# Mutating a minibinder against riboflavin kinase

Target, riboflavin kinase: MESAGVHFSGRVTRGQGRGKTLGFPTANLLPPGEKPLPQGVFAAEVQYPGSRVLQAVANVGPRPTFAEATLVIELHILDFSGDLYGQNLQVALVKKLRDQRAFACPDELVGQIRKDIHQARALFASSAEGK

Starting binder: MEDRILSDKEIKELYRKRKKEFAKEFKRKTGKKPKRPPLFKTPSQAGRFLLGESFEERIYRLNQ

Every structure here, and every gain, loss or tie, is computed rather than measured.

## 1. p.Glu2Leu, p.Tyr15Leu, p.Thr42Leu, p.Ser44Gln

Binder Glu2 grazes target Lys20, Tyr15 hydrogen-bonds to the backbone of target Ala104, and Thr42 and Ser44 both hydrogen-bond to target Glu74. Is this variant a gain or a loss?

Result: A large predicted loss. The binder cannot be placed reliably, so its new contacts are unknown. Leucine side chains cannot form hydrogen bonds, which may matter at positions 15 and 42.

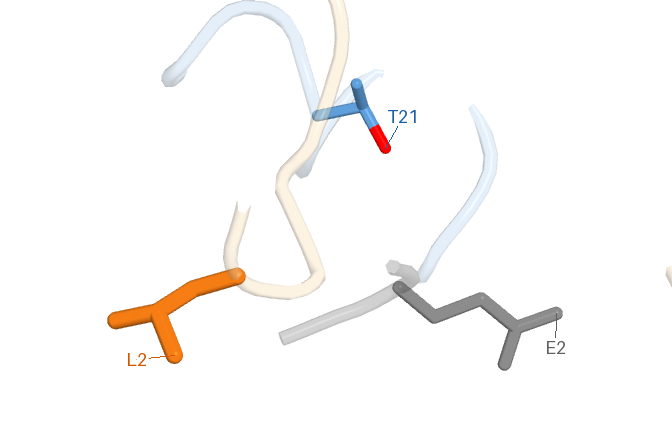
The p.Glu2Leu mutation near target Thr21, overlaid on the earlier pose, with the old side chain gray, the new one orange and the target blue. The close-ups each come from a single predicted structure, whose polar contacts are dashed; the text goes by what most predictions agree on, which may be fewer bonds.

## 2. p.Leu6Tyr, p.Leu39Tyr, p.Phe40Met, p.Thr42Asn

Binder Leu6 and Phe40 pair backbones with target Thr21 and Phe103, respectively. Binder Leu39 rests on target Ala102 and Ala104, and Thr42 bonds to target Glu74. What is the likely effect?

Result: Weaker predicted binding. No dependable pose emerges to show which mutation is responsible.

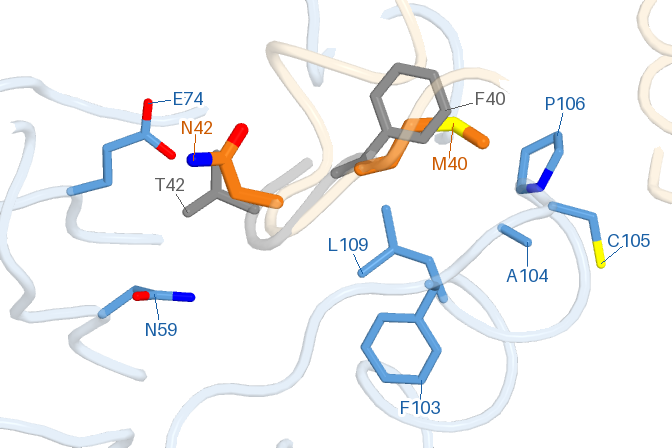
The p.Phe40Met and p.Thr42Asn mutations, with target Asn59, Glu74, Phe103 and Pro106.

## 3. p.Arg4Lys, p.Ile5Thr, p.Tyr15His, p.Gly47Ala

Binder Arg4 and Gly47 hardly reach the target, Ile5 lies against target Gly23, and Tyr15 bonds to target Ala104. True or false: these mutations cost binding.

Result: False; predicted binding improves, and all four enter the running best. Binder His15 keeps the hydrogen bond, Thr5 adds one to the backbone of target Lys20, and Ala47 meets target Arg18. Alanine may also steady the binder's second helix, though no mutation can be credited alone.

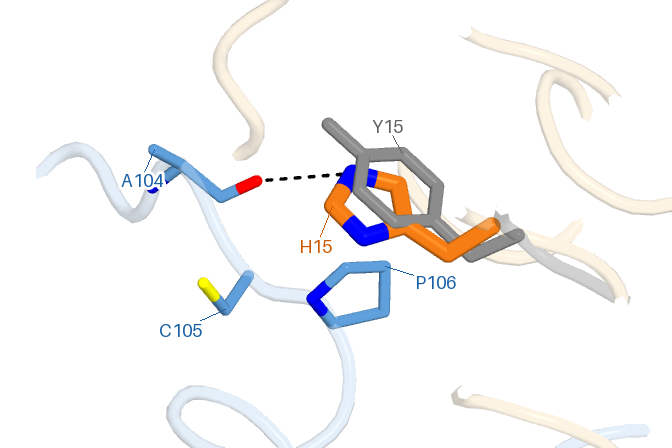
The p.Tyr15His mutation beside target Ala104, Cys105 and Pro106.

## 4. p.Asp3His, p.His15Phe, p.Ala47Gln, p.Leu51Pro

Binder Asp3 touches target Lys20, His15 bonds to target Ala104, Ala47 meets target Arg18, and Leu51 skims target Thr21. Would you expect a gain or a loss?

Result: A large computed loss, with no trustworthy pose. Phenylalanine lacks histidine's hydrogen-bonding nitrogens, and proline may distort the second helix.

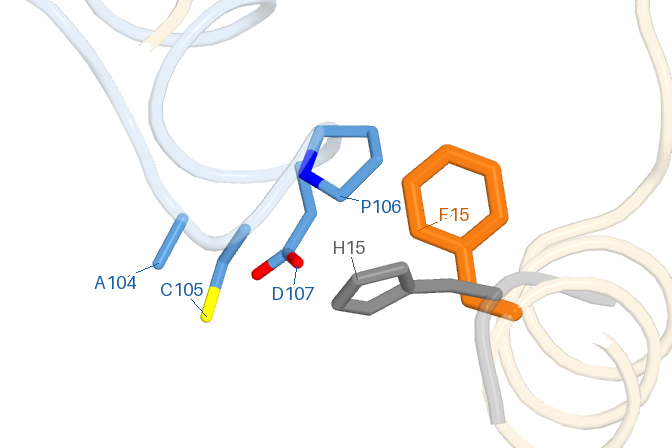
The p.His15Phe mutation, overlaid on the earlier pose, near target Ala104 through Asp107.

## 5. p.Leu39Gly, p.Tyr60Phe

Binder Leu39, in a loop, covers target Ala102 and Ala104. Binder Tyr60, in the third helix, hydrogen-bonds to the backbone of target Pro64 and Thr65. What effect is likely?

Result: A drop in modelled binding. Binder Gly39 makes only faint contact, while Phe60 loses the hydrogen bonds and leans on target Phe66. Lost packing, a looser loop or the missing hydroxyl could each contribute.

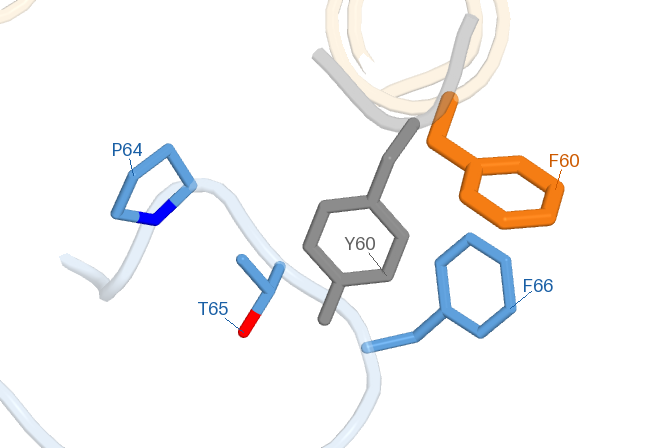
The p.Tyr60Phe mutation with target Pro64, Thr65 and Phe66.

## 6. p.Pro38Tyr, p.Arg61Gln

Binder Pro38 brushes target Phe103 and Ala104, and binder Arg61 has no lasting target contact. True or false: this pair weakens binding.

Result: False; computed binding rises, making this the running best. Binder Gln61 rests on target Pro64 and hydrogen-bonds to its backbone, while binder Glu53 gains a salt bridge to target Arg18. Binder Tyr38 remains peripheral, so the glutamine seems the likelier contributor.

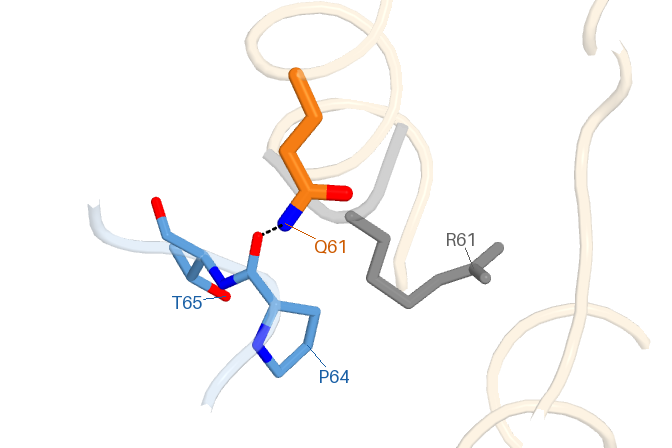
The p.Arg61Gln mutation near target Pro64 and Thr65, with the old binder overlaid on the new pose.

## 7. p.Ile11Lys, p.Lys12Ser, p.Phe40Tyr, p.Lys41Ala

In the binder's first helix, Ile11 nestles among target Leu22, Pro106 and Asp107, and Lys12 touches that aspartate. In its loop, Phe40 covers target Ala104 and Pro106, and Lys41 touches target Ala102. Gain or loss?

Result: A large predicted loss. Binder Lys11 and Ser12 scarcely engage, and binder Asp8 loses its salt bridge to target Arg114. Binder Tyr40 and Ala41 keep their backbone bonds. Putting a charge into isoleucine's largely nonpolar site is one plausible cause.

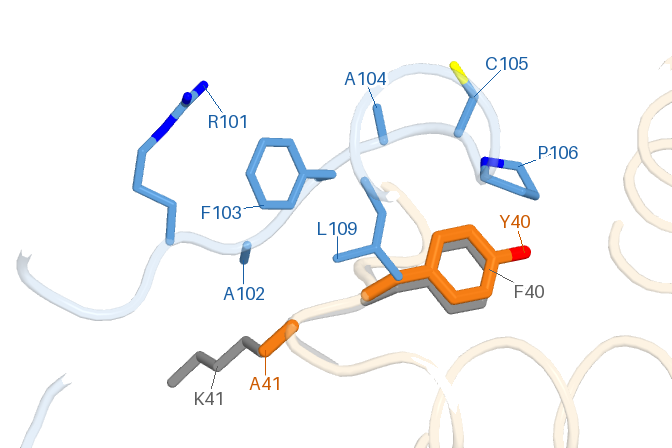
The p.Phe40Tyr and p.Lys41Ala mutations along target Arg101 through Pro106.

## 8. p.Phe40Pro

Binder Phe40 lies against target Ala104 and Pro106 and pairs backbones with target Phe103. What is proline likely to do?

Result: Lower the predicted binding. The backbone pairing survives, but the packing disappears, as does binder Lys41's bond to target Asn59. The aromatic ring appears to supply something that backbone pairing cannot.

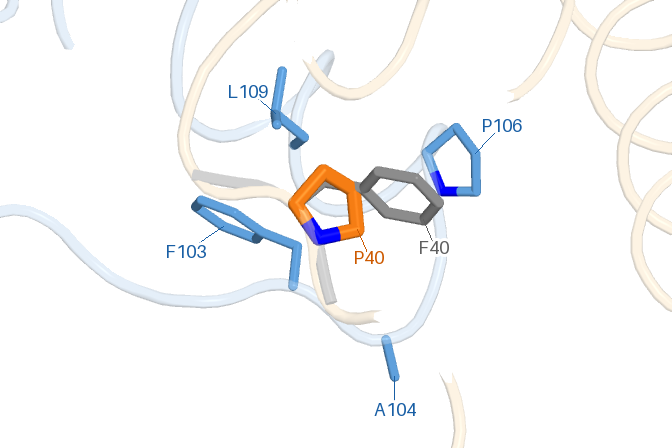
The p.Phe40Pro mutation with target Phe103, Ala104, Pro106 and Leu109.

## 9. p.Thr5His

Binder Thr5, in the opening loop, hydrogen-bonds to the backbone of target Lys20. True or false: histidine here costs binding.

Result: False; predicted binding is about the same, and the running best keeps threonine. Binder His5 lies along target Thr21, Leu22 and Gly23. That packing may offset losing both the hydrogen bond and binder Asp3's salt bridge to target Lys20.

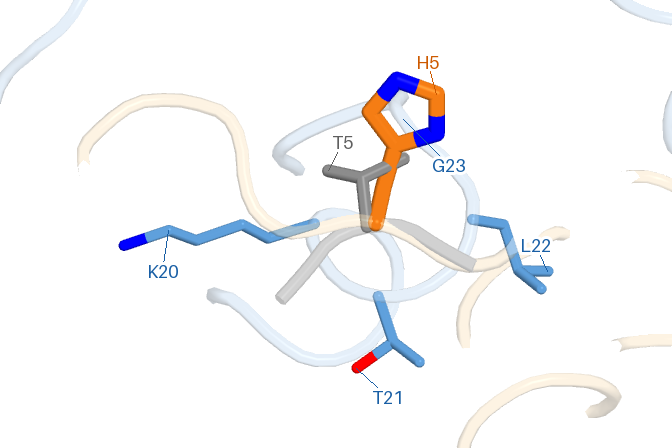
The p.Thr5His mutation beside target Lys20 through Gly23.

## 10. p.Leu51Phe, p.Gln61Glu

Binder Leu51 touches target Arg18, and Gln61 bonds to the backbone of target Pro64. Is this a gain or a loss, in your view?

Result: A modelled loss. Binder Phe51 shifts to target Thr21, and Glu61 loses the hydrogen bond. Charged glutamate cannot donate to a backbone carbonyl as glutamine can, which may explain part of the decline.

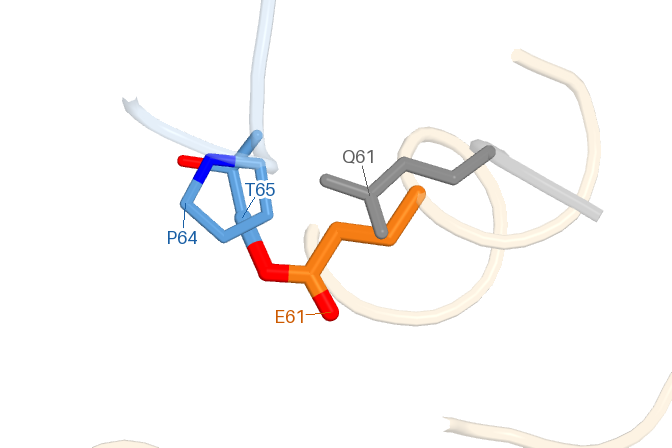
The p.Gln61Glu mutation near target Pro64 and Thr65.

## 11. p.His15Leu, p.Phe40Gly, p.Pro43Ile, p.Gln61Phe

Binder His15 and Gln61 bond to target Ala104 and Pro64, respectively. Binder Phe40 covers target Pro106, and Pro43 sits against target Phe24, Leu109 and Ile113. What is the likely effect?

Result: A steep fall in predicted binding. Binder Ile43 makes broad contact, reaching target Leu22 and Thr26, but the hydrogen bonds at positions 15 and 61 vanish along with the packing at 40. Those losses probably outweigh anything isoleucine adds.

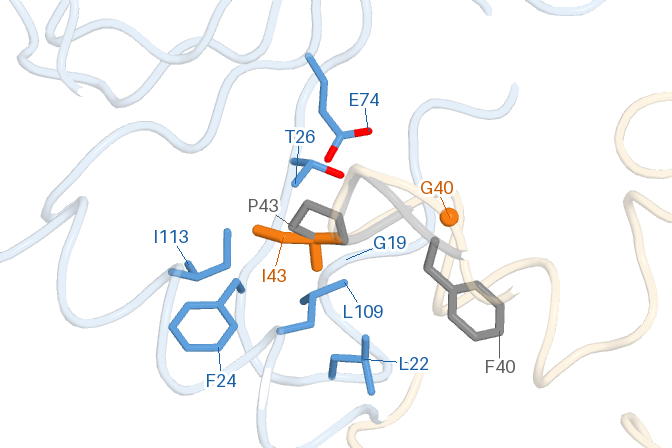
The p.Pro43Ile and p.Phe40Gly mutations with target Leu22, Phe24, Thr26 and Ile113.

## 12. p.Ser44Tyr

Binder Ser44, early in the second helix, hydrogen-bonds to target Thr26 and Glu74. True or false: tyrosine gives up some binding.

Result: True; predicted binding falls. Binder Tyr44 reaches target Arg14 and Arg18, bonding to the former, but serine's side-chain bonds are gone. A short hydroxyl-bearing side chain seems to fit this polar site better.

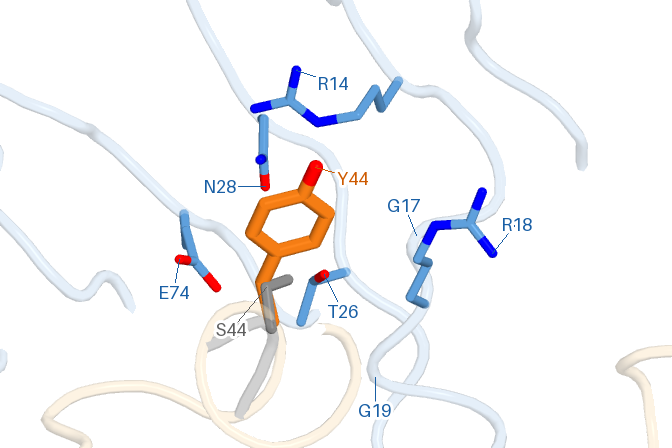
The p.Ser44Tyr mutation among target Arg14, Arg18, Thr26 and Glu74.

## 13. p.Glu53His

Binder Glu53, in the third helix, forms a salt bridge with target Arg18. Does histidine bring a gain or a loss?

Result: A computed loss. Binder His53 only grazes the arginine, and several contacts elsewhere lapse. Mostly uncharged, histidine probably cannot replace glutamate's attraction to that positive side chain.

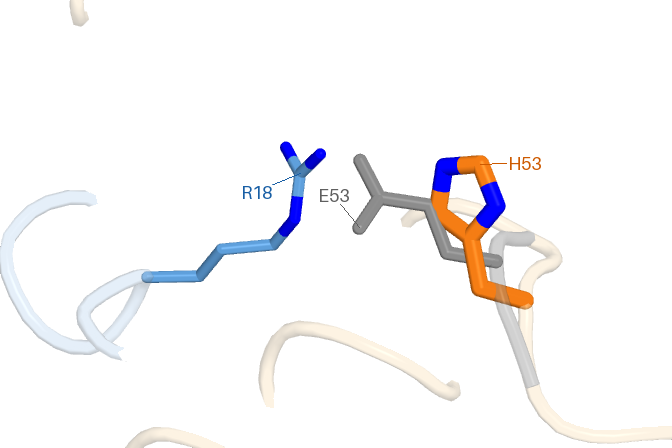
The p.Glu53His mutation beside target Arg18.

## 14. p.Tyr38Pro

Binder Tyr38 makes only glancing contact with target Phe103 and Ala104. What is the likely effect of restoring proline?

Result: Stronger predicted binding, and this becomes the running best. Binder Pro38 is equally peripheral, so its contacts do not explain the gain; it may stiffen the loop. Only p.Arg61Gln now separates this design from variant 3, which credits the glutamine with variant 6's improvement.

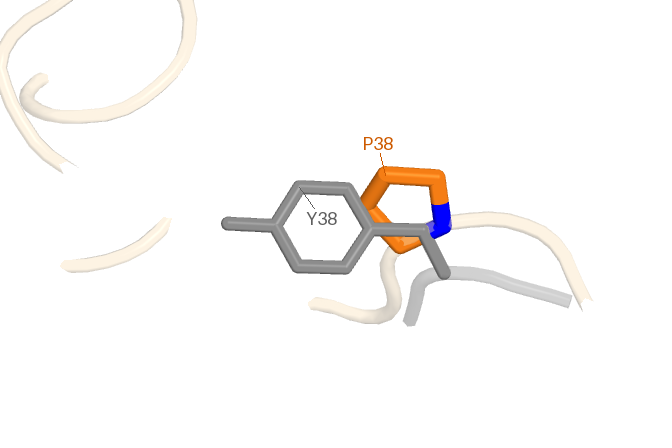
The p.Tyr38Pro mutation, with no target residue near enough to draw.

## 15. p.Leu6Phe, p.Lys12Glu, p.Pro43Asp, p.Tyr60Phe

Binder Leu6 pairs with target Thr21, Lys12 touches target Asp107, Pro43 occupies the nonpolar patch around target Phe24, and Tyr60 now rests on target Phe66. True or false: these mutations cost binding.

Result: True; modelled binding declines. Binder Phe6 keeps leucine's contacts, but Phe60 disengages. Binder Glu12 and Asp43 sit near target Asp107 and Glu74, respectively, so repulsion between negative charges may contribute.

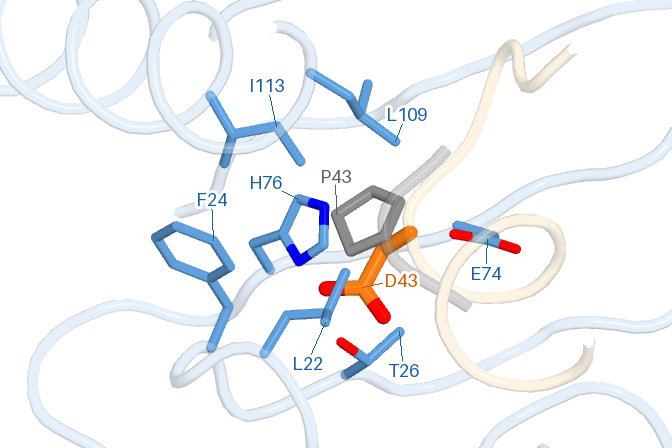
The p.Pro43Asp mutation among target Leu22, Phe24, Glu74 and Ile113.

## 16. p.His15Ile

Binder His15 hydrogen-bonds to the backbone of target Ala104 and touches target Pro106. What is isoleucine likely to do?

Result: Sharply reduce predicted binding. Binder Ile15 still touches the proline, but binder Ile11 and Leu50 lose contact with it. The hydrogen bond from position 15 also goes, and a new one from binder Lys19 to target Ala104 apparently cannot compensate.

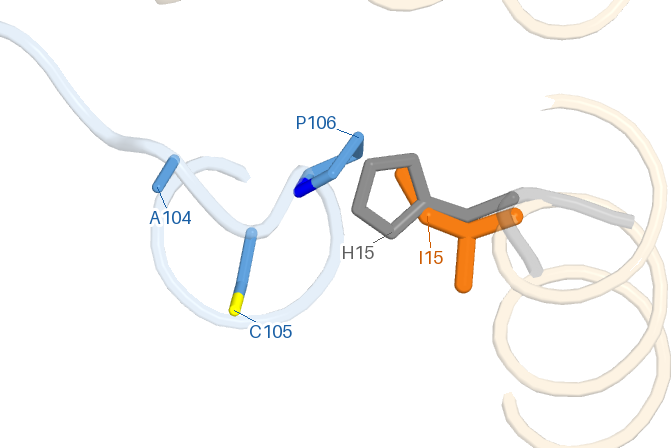
The p.His15Ile mutation with target Ala104, Cys105 and Pro106.

## Which design comes out best?

Variant 14 is the overall best: MEDKTLSDKEIKELHRKRKKEFAKEFKRKTGKKPKRPPLFKTPSQAARFLLGESFEERIYQLNQ

It carries p.Arg4Lys, p.Ile5Thr, p.Tyr15His, p.Gly47Ala and p.Arg61Gln. Its predicted binding is far better than the starting binder's, and its interface is modelled with confidence.

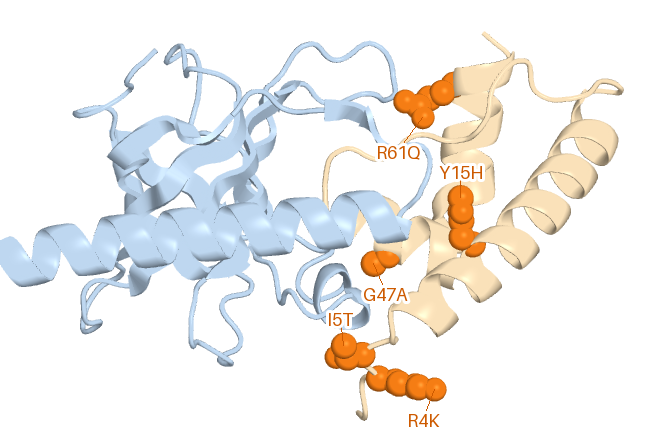
The final complex, with the target pale blue, the binder pale orange and side chains that differ from the start as orange spheres.

## What does this target want from a binder?

The predictions favor side chains that hydrogen-bond to the target's backbone: histidine or tyrosine at binder position 15 for target Ala104, and glutamine at 61 for target Pro64. Every variant with leucine, phenylalanine or isoleucine at 15 fares far worse, though only isoleucine is tested alone.

Single mutations also support, on the binder, an aromatic Phe40 against target Ala104 and Pro106, a small polar Ser44 for target Thr26 and Glu74, an acidic Glu53 facing target Arg18, and proline over tyrosine at 38. Binder position 5 accepts threonine or histidine.

Less certainly, since the evidence comes from combined mutations, the predictions favor keeping binder Ile11, Leu39 and Pro43 for nonpolar packing and Thr42 for its bond to target Glu74. They disfavor charges in nonpolar sites, acidic side chains beside target Glu74 or Asp107, and stripping the side chains from binder loop positions 39 and 40.